The target is a hemerythrin domain-containing protein from a Fulvivirga bacterium. The site is a mostly helical surface that mixes hydrophobic, polar and charged side chains, and the binder is a 114-residue nanobody.

Target sequence: MRRHPSLIPLSRFHRSILFVALMVKKNAPAIQGYPTLLEDKTAYAFDFYNEKLKKHFEVEQQILFPQIAGKDQALDELIREMVQERVHLDNLFMKLQSRNVSEKQLNHLGNTLEKHIRKEERIFFQKIQQVFTSEELDQLKL

Starting nanobody: QVQLQESGGGLVQAGGSLRLSCAASGSSISNNAVGWYRQAPGKQREFVAISYKGLILYAGSVKGRFTISRDNAKNTVYLQMNSLEPEDTAVYYCNVFINGVEYWGQGTQVTVSA

Predicted complex (target, then binder):
Amino acid sequence: MRRHPSLIPLSRFHRSILFVALMVKKNAPAIQGYPTLLEDKTAYAFDFYNEKLKKHFEVEQQILFPQIAGKDQALDELIREMVQERVHLDNLFMKLQSRNVSEKQLNHLGNTLEKHIRKEERIFFQKIQQVFTSEELDQLKL
Amino acid sequence: QVQLQESGGGLVQAGGSLRLSCAASGSSISNNAVGWYRQAPGKQREFVAISYKGLILYAGSVKGRFTISRDNAKNTVYLQMNSLEPEDTAVYYCNVFINGVEYWGQGTQVTVSA
């Protein structure tokens, strides 16, 4: 199922999130201009969270989720799962503020973030498009 | 040790109202996800409501009739249930998600008679 135009801006940003998730993992590729040392990766992840990711999560939670909740029991269960994963992710990112995190902790954050975003794209957004008609999705106000 | 204690359940006629309370101890609910779930006999536990950082969501079956709220100073979560129907009969559980761990109360019975 192709991504509905109303969801495309969110899906485009998810690709940026997946790149950040990759770059903070233990096995991140060495790319010039991107962090390689644990301390630098930690700062990179925390700055991304505060500058961009929190706003993206707020748009989804404050604007998208209320418009799609209540129509389908299975979709409502997915929304609940997404929120629970967001609570966990928010906690993992906030631990980076101390700058006293291990490589294992940062790698776990990267893997957790990747799994969450792939679930959002492959399961959650697909379910939204199955529950709502194209005309209903045209009415989303994002 | 985090502990949750629900109260406010009981027997009510269809169309009536109940207010459930969930007192948390051992940790603060501030800045944490809180929710209500229910389990009818022979069914799986199902989502009722969740609140997290300004987000409030309801299951479709209760939207417009139930209201989740919290009082962080009292460390307590509430569920106001209006226009109750026999299908709302279940054990109601509060839930909080603190430091990566889900905590559940023991549950409170709500019975809605026709």
């Amino acid at each position: 199922m192709r991504r509905h135009p109303s969801l495309i801006p969110l899906s485009r940003f998810h690709r940026s999130i997946l790149f950040v998730a990759l770059m903070v993992k233990k096995n991140a590729p060495a790319i010039q201009g991107y962090p390689t040392l644990l301390e630098d990766k930690t700062a990179y992840a925390f700055d991304f969270y505060n500058e961009k990711l929190k706003k993206h999560f707020e748009v989804e939670q404050q604007i998208l989720f209320p418009q799609i909740a209540g129509k389908d029991q299975a979709l409502d269960e997915l929304i609940r799962e997404m929120v629970q994963e967001r609570v966990h992710l928010d906690n993992l990112f906030m631990k980076l503020q101390s700058r006293n995190v291990s490589e294992k902790q940062l790698n776990h954050l990267g893997n957790t973030l990747e799994k969450h975003i792939r679930k959002e794209e492959r399961i959650f957004f697909q379910k939204i498009q199955q529950v709502f008609t194209s005309e209903e999705l045209d009415q989303l106000k994002l | 040790q985090v502990q949750l204690q629900e109260s406010g359940g009981g027997l009510v006629q269809a169309g009536g109202s109940l207010r459930l309370s969930c007192a948390a101890s051992g940790s603060s609910i501030s800045n944490n996800a809180v929710g209500w779930y229910r389990q009818a006999p022979g069914k799986q536990r199902e989502f009722v409501a969740i609140s997290y950082k300004g987000l409030i969501l309801y299951a479709g079956s209760v939207k417009g009739r139930f209201t989740i709220s919290r009082d962080n100073a009292k460390n307590t979560v509430y569920l106001q249930m209006n226009s109750l129907e026999p299908e709302d009969t279940a054990v109601y559980y509060c839930n909080v998600f603190i430091n990566g761990v889900e905590y559940w109360g023991q549950g409170t019975q709500v019975t809605v008679s026709a």

Every structure and outcome here is a computational prediction, with nothing measured in a lab. Residues are numbered sequentially along each chain, without an antibody numbering scheme. All substitutions are in the nanobody, and each candidate is compared with its parent, the best design so far.

## Positions 33 and 55

What does A33K+L55I do, when Ala33 grazes target Val87 and Leu55 rests on target Gln61 and Val83? Predicted affinity falls sharply, and no reliable binding pose emerges. The long, charged lysine or the differently branched isoleucine may fit poorly.

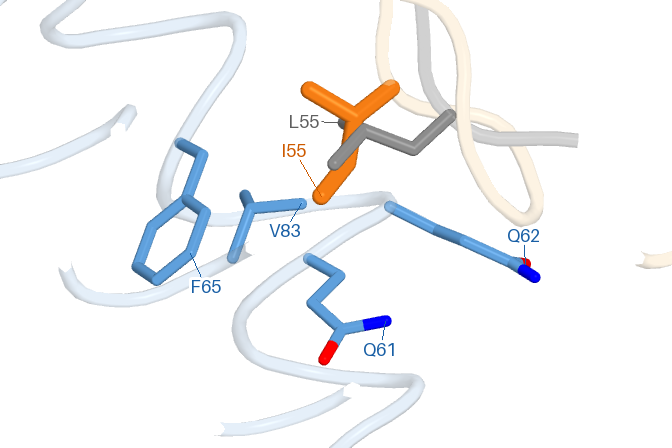
L55I near target Gln61, Phe65 and Val83, with the old side chain gray, the new one orange and target residues blue. Each close-up shows one of several predicted models, with close polar atoms joined by dashes; some don't hold up in repeat predictions, and the text doesn't count them.

## Positions 50 and 54

Ile50 sits against target Val83, and Gly54 just reaches target Gln62, so how does I50L+G54E fare? It ranks better and becomes the parent. Leu50 keeps the valine contact, Glu54 packs against the glutamine, and binder Leu55 trades target Val83 for Pro66. A side chain at 54 may add useful contact, though neither substitution is tested alone.

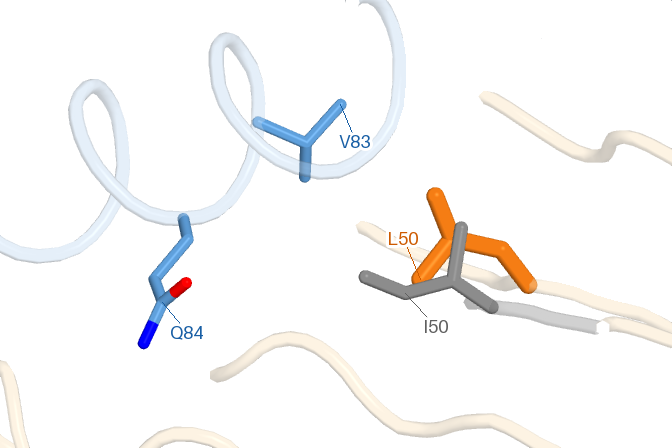
I50L beside target Val83 and Gln84.

## Proline and threonine

What follows from L50P+E102T, which replaces a leucine on target Val83 and a glutamate salt-bridged to target Arg80? The pair is predicted to be very damaging, leaving no dependable pose. Proline could distort the binder's strand, and threonine cannot replace the negative charge.

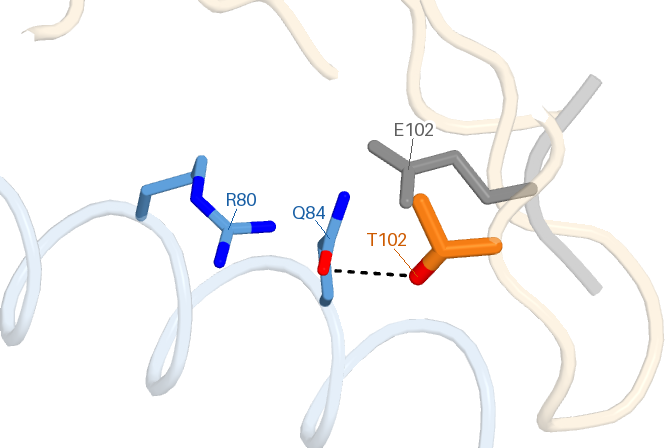
E102T beside target Arg80 and Gln84.

## CDR1 and CDR3

How does N32I+F97Y compare, given that Asn32 brushes target Val87 and Asn91 while Phe97 covers target Gln84 and Val87? Predicted affinity is lower. The nanobody shifts, Ile32 makes no lasting contact, and Tyr97 lies against target Arg80 and Gln84, hydrogen-bonding to the arginine. That bond may not repay the lost valine packing.

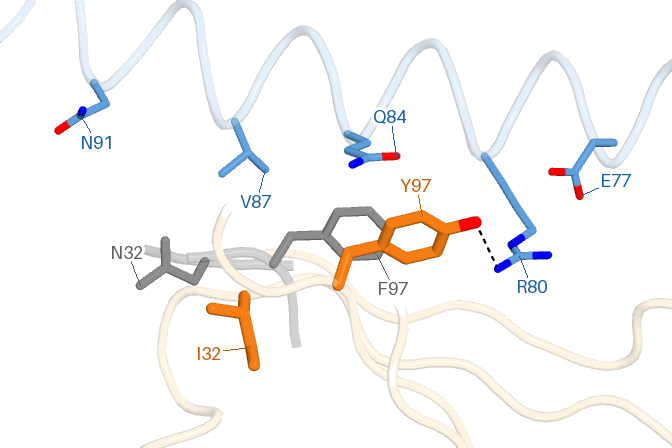
N32I+F97Y with target Arg80, Gln84, Val87 and Asn91.

## Positions 54 and 100

With Glu54 against target Gln62 and Gly100 skimming target His88, what comes of E54R+G100N? The modelled interface improves, and both substitutions carry forward. Arg54 still meets target Gln62, adds a backbone hydrogen bond with it, and forms a salt bridge to target Glu58. Asn100 packs against the histidine. Reversing the charge near a target acid plausibly helps, as may the added packing.

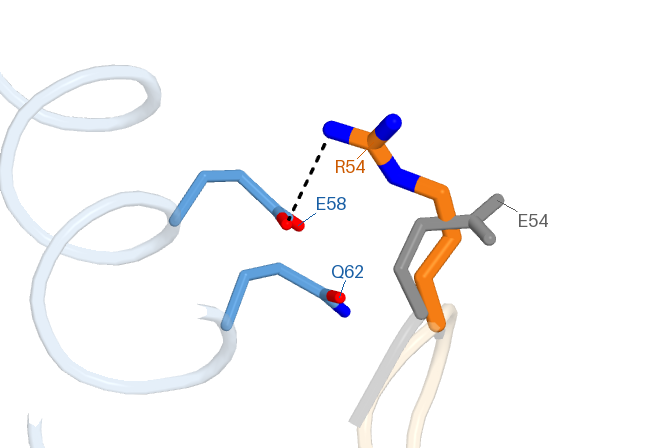
E54R beside target Glu58 and Gln62.

## Tyrosine and aspartate

What about R54Y+N95D, where Arg54 engages target Glu58 and Gln62 but Asn95 has no regular partner? This candidate ranks worse. Tyr54 keeps only packing against the glutamine, and Asp95 finds no partner either. The missing salt bridge is a likely cost, although an indirect effect of the aspartate is possible.

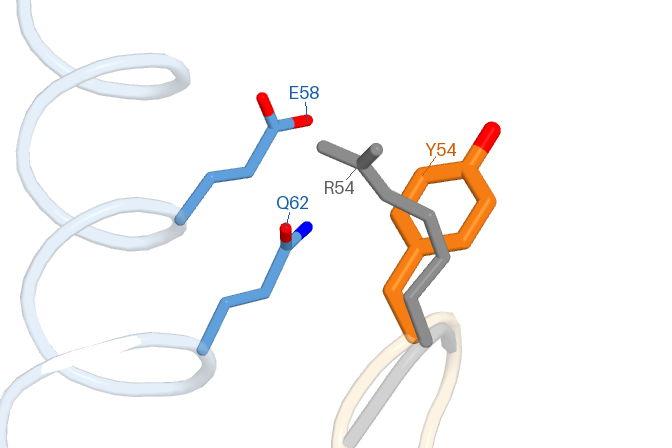
R54Y beside target Glu58 and Gln62.

## Positions 50 and 52

Leu50 and Tyr52 both touch target Val83, and the tyrosine also contacts target Val87 and hydrogen-bonds to target Asp90, so what does L50F+Y52R do? Predicted affinity is far lower, with no convincing pose. Phenylalanine may crowd the interface, while arginine brings charge to a hydrophobic patch.

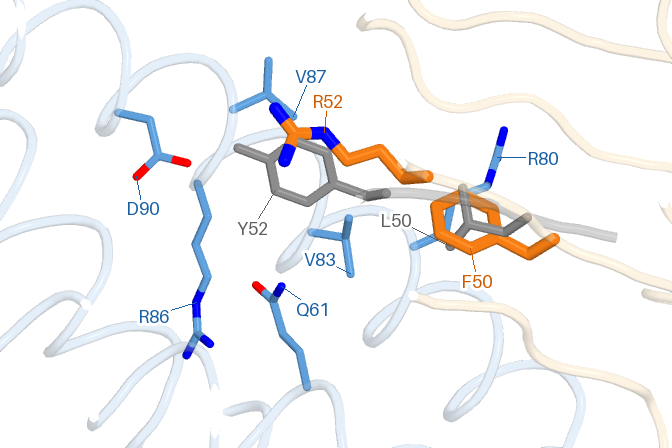
L50F+Y52R with target Arg80, Val83, Val87 and Asp90.

## Positions 52 and 95

How does Y52P+N95D turn out, replacing that same tyrosine and an asparagine with no stable target contact? It ranks far worse, and the nanobody cannot be placed with confidence. Proline offers neither an aromatic ring to span the target's valines nor a hydroxyl, and it may also bend CDR2.

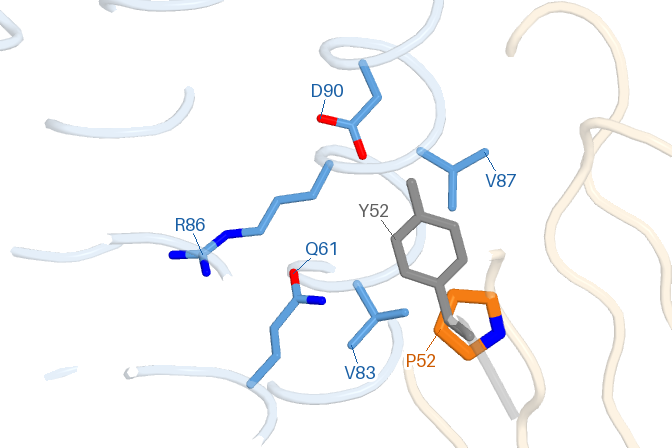
Y52P with target Val83, Val87 and Asp90.

## Positions 52 and 55

What happens with Y52Q+L55P, when Tyr52 lies over the target's two valines and Leu55 now meets target Gln61 and Phe65? The modelled interface deteriorates severely, and no trustworthy pose remains. Losing two sizeable packing groups could explain this, as could proline's constraint on the backbone.

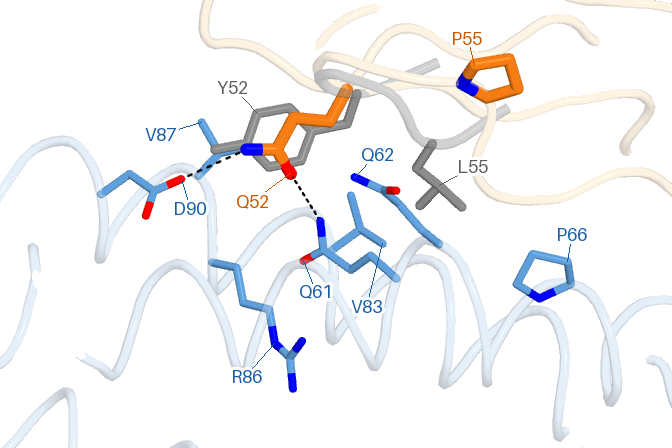
Y52Q+L55P with target Gln61, Val83, Val87 and Asp90.

## Serine and histidine

Leu55 touches target Gln61 and Phe65, and Phe97 touches target Gln84 and Val87, so where does L55S+F97H land? Predicted affinity falls. Ser55 and His97 each keep only their glutamine, the histidine adding a hydrogen bond. Both polar replacements give up a hydrophobic partner, which probably accounts for the decline.

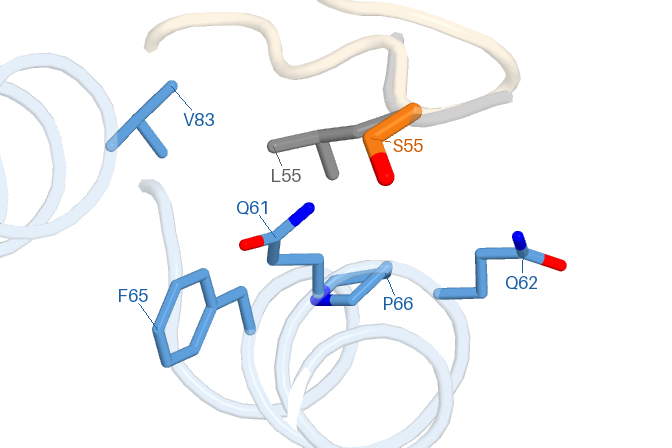
L55S with target Gln61, Phe65 and Val83.

## Positions 32 and 50

What is the effect of N32G+L50I, with Asn32 at the edge of target Val87 and Leu50 on target Val83? The pair is predicted to be advantageous and gives the new parent. Gly32 stays peripheral, the restored Ile50 now packs against target Arg80, and framework Phe47 gains contact with target Asp76. The nanobody may sit more snugly, but neither substitution can be credited alone.

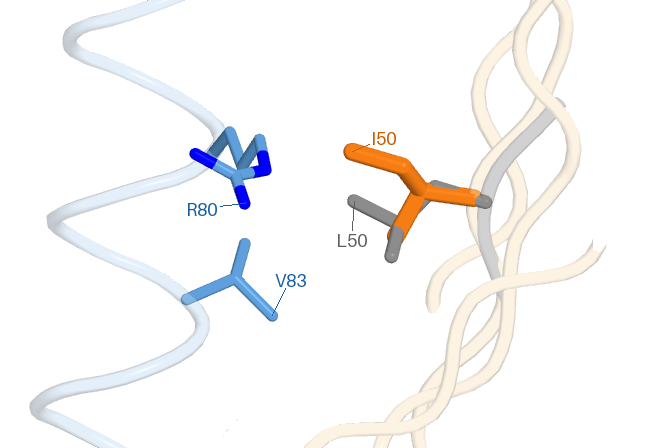
L50I beside target Arg80 and Val83.

## Glutamate and valine

How does Y52E+L57V fare, given Tyr52's contacts with target Val83, Val87 and Asp90, and Leu57's with target Phe65 and Pro66? Predicted affinity falls steeply. Glu52 keeps both valines and hydrogen-bonds to target Gln61, but puts negative charge near target Asp90. The shorter Val57 reaches only the proline. Repulsion and reduced packing probably both contribute.

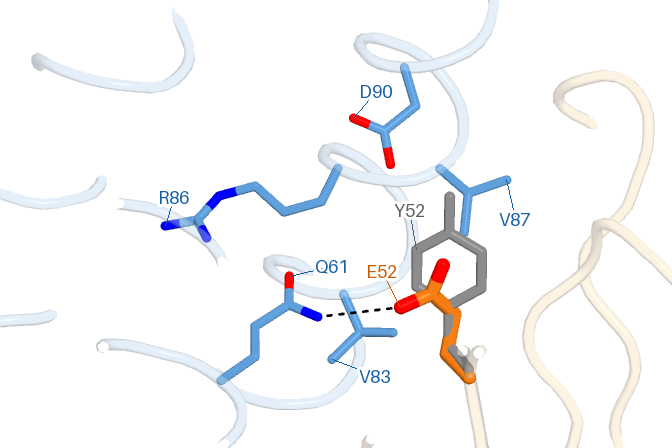
Y52E with target Gln61, Val83, Val87 and Asp90.

## Positions 52 and 102

Tyr52 hydrogen-bonds to target Asp90, and Glu102 pairs with target Arg80 and Gln84, so what does Y52F+E102I bring? It ranks much worse. In a shifted pose, Phe52 lands on target Pro66 and Ile102 has no consistent partner. The binder also loses the Phe47 packing, the Arg54 salt bridge and Leu55's contact with target Val83. The two polar groups may help hold the nanobody in register.

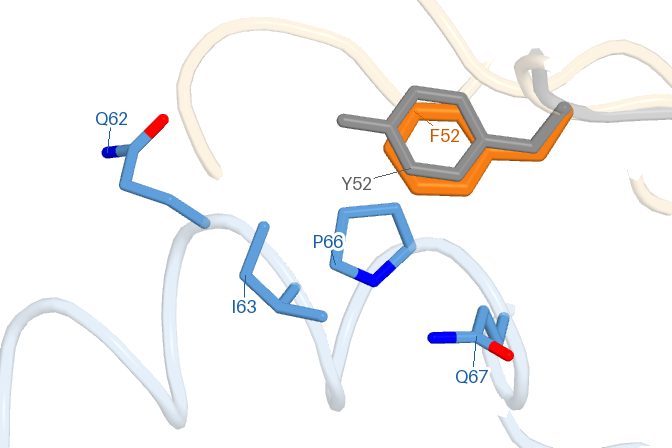
Y52F near target Gln62 and Pro66, with the old binder laid onto the new pose.

## Positions 54 and 55

What comes of R54Y+L55V, when Arg54 bridges to target Glu58 and Leu55 spans target Gln61, Phe65 and Val83? The modelled interface deteriorates. Tyr54 rests on target Glu58 and Gln62 without a charge pair, and Val55 retains only target Gln61. Valine seems too short to reach the hydrophobic partners.

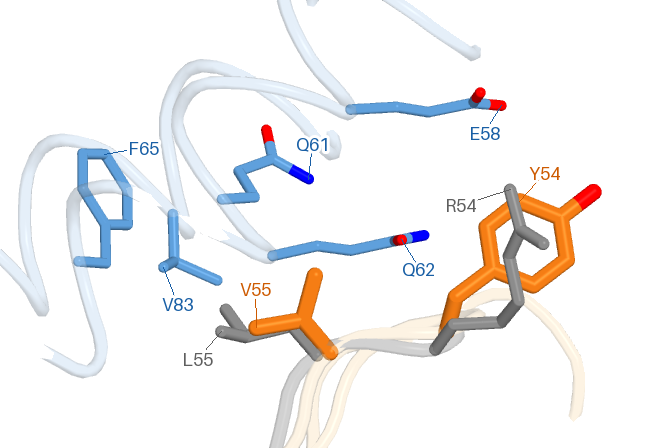
R54Y+L55V with target Glu58, Gln61, Gln62 and Phe65.

## Positions 53 and 55

With Lys53 salt-bridged to target Asp90 and Leu55 in the same three-way contact, how does K53N+L55R do? Predicted affinity is much lower. Asn53 hardly reaches the aspartate, Arg55 turns to target Glu58 and Gln62, and binder Arg54 loses its salt bridge. New contacts between framework Gln44 and target Gln73 apparently cannot offset two lost charge pairs and the leucine's packing.

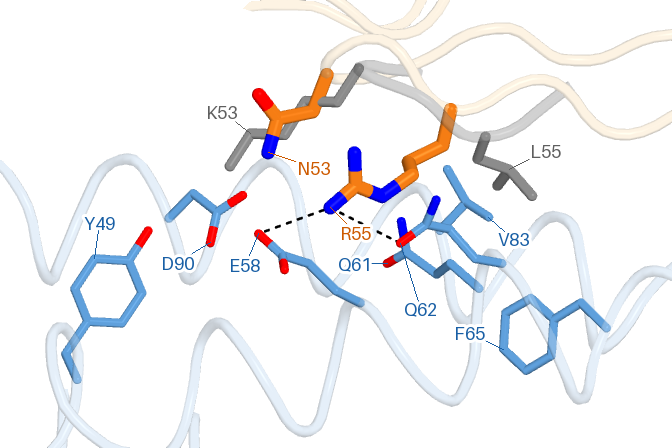
K53N+L55R with target Glu58, Gln62, Phe65 and Asp90.

## Positions 52 and 58

What does Y52K+Y58H change, with Tyr52 on target Val83, Val87 and Asp90, and Tyr58 grazing target Gly70? The candidate ranks worse. Lys52 lies along target Val83, Arg86 and Val87 and bridges to the aspartate, but binder Lys53 loses its own bridge. His58 has no lasting partner, and binder Arg45 comes close to target Arg80. The likely net effect is one salt bridge exchanged for another, plus some repulsion.

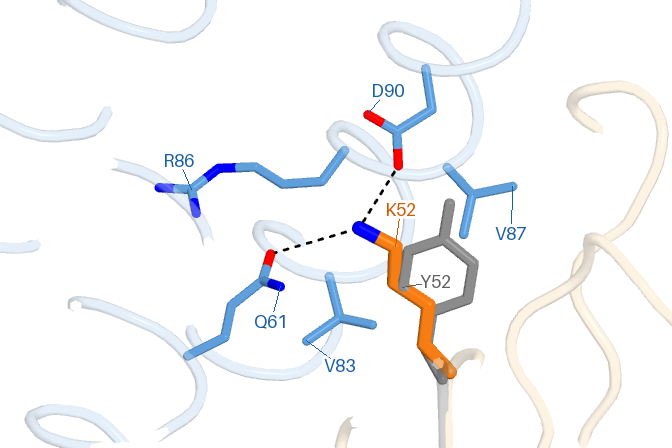
Y52K with target Val83, Arg86, Val87 and Asp90.

## The CDR2 leucines

Leu55 contacts target Gln61, Phe65 and Val83, and Leu57 contacts target Phe65 and Pro66, so what about L55M+L57W? It is predicted to be highly damaging. Trp57 keeps its partners and adds target Val83, while Met55 touches only target Gln61 and Gln62, and the binder's Arg54 bridge is lost. The bulky tryptophan may displace its neighbors in the loop.

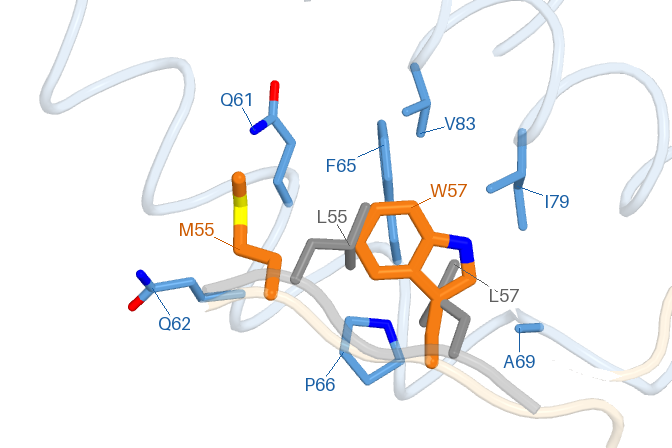
L55M+L57W with target Gln61, Phe65, Pro66 and Val83.

## Tryptophan and tyrosine

How does Y52W+L57Y compare, starting from Tyr52 on the target's valines and Asp90, and Leu57 on target Phe65 and Pro66? Predicted affinity falls a long way. Trp52 contacts target Arg86, Val87 and Asp90 without the hydrogen bond, and Tyr57 moves to target Ala69 and Ile79. Binder Ile50 trades target Arg80 for Val83, and the packing of framework Phe47 is lost. The larger rings seem to disturb the surrounding fit.

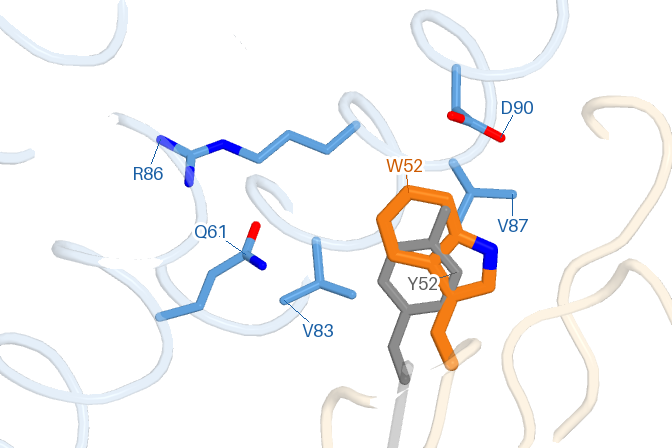
Y52W with target Val83, Arg86, Val87 and Asp90.

## What this target wants

The best design comes from the N32G+L50I candidate: QVQLQESGGGLVQAGGSLRLSCAASGSSISNGAVGWYRQAPGKQREFVAISYKRLILYAGSVKGRFTISRDNAKNTVYLQMNSLEPEDTAVYYCNVFINNVEYWGQGTQVTVSA

It differs from the start by N32G+G54R+G100N, with position 50 back at isoleucine. It ranks far better than the start, and its interface is predicted with confidence.

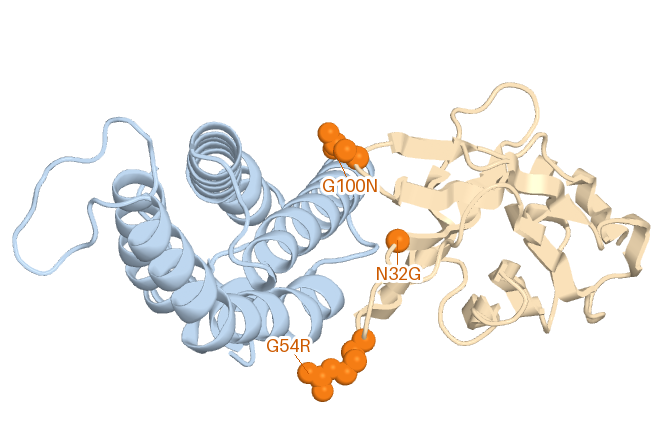
The final complex, with the target pale blue, the binder pale orange and side chains that differ from the start as orange spheres.

The predictions favor an interface built around CDR2, though paired substitutions make each position's role an inference. Tyr52 combines a ring for target Val83 and Val87 with a hydroxyl for target Asp90, and every candidate replacing it ranks worse. Positive side chains suit the next two positions, with Lys53 facing target Asp90 and Arg54 facing target Glu58. Leucines at 55 and 57 fit the patch around target Phe65, and position 50 accepts isoleucine or leucine.

In CDR3, the predictions favor Phe97 against target Gln84 and Val87, Asn100 against target His88, and a negative Glu102 for target Arg80. Framework Tyr37 also meets that arginine, while Phe47 rests on target Asp76.

The predictions argue against proline in CDR2, an acid at 52, larger aromatics at 50, 52 or 57, and shorter or polar side chains at 55. They also disfavor gaining a contact at the expense of an existing salt bridge.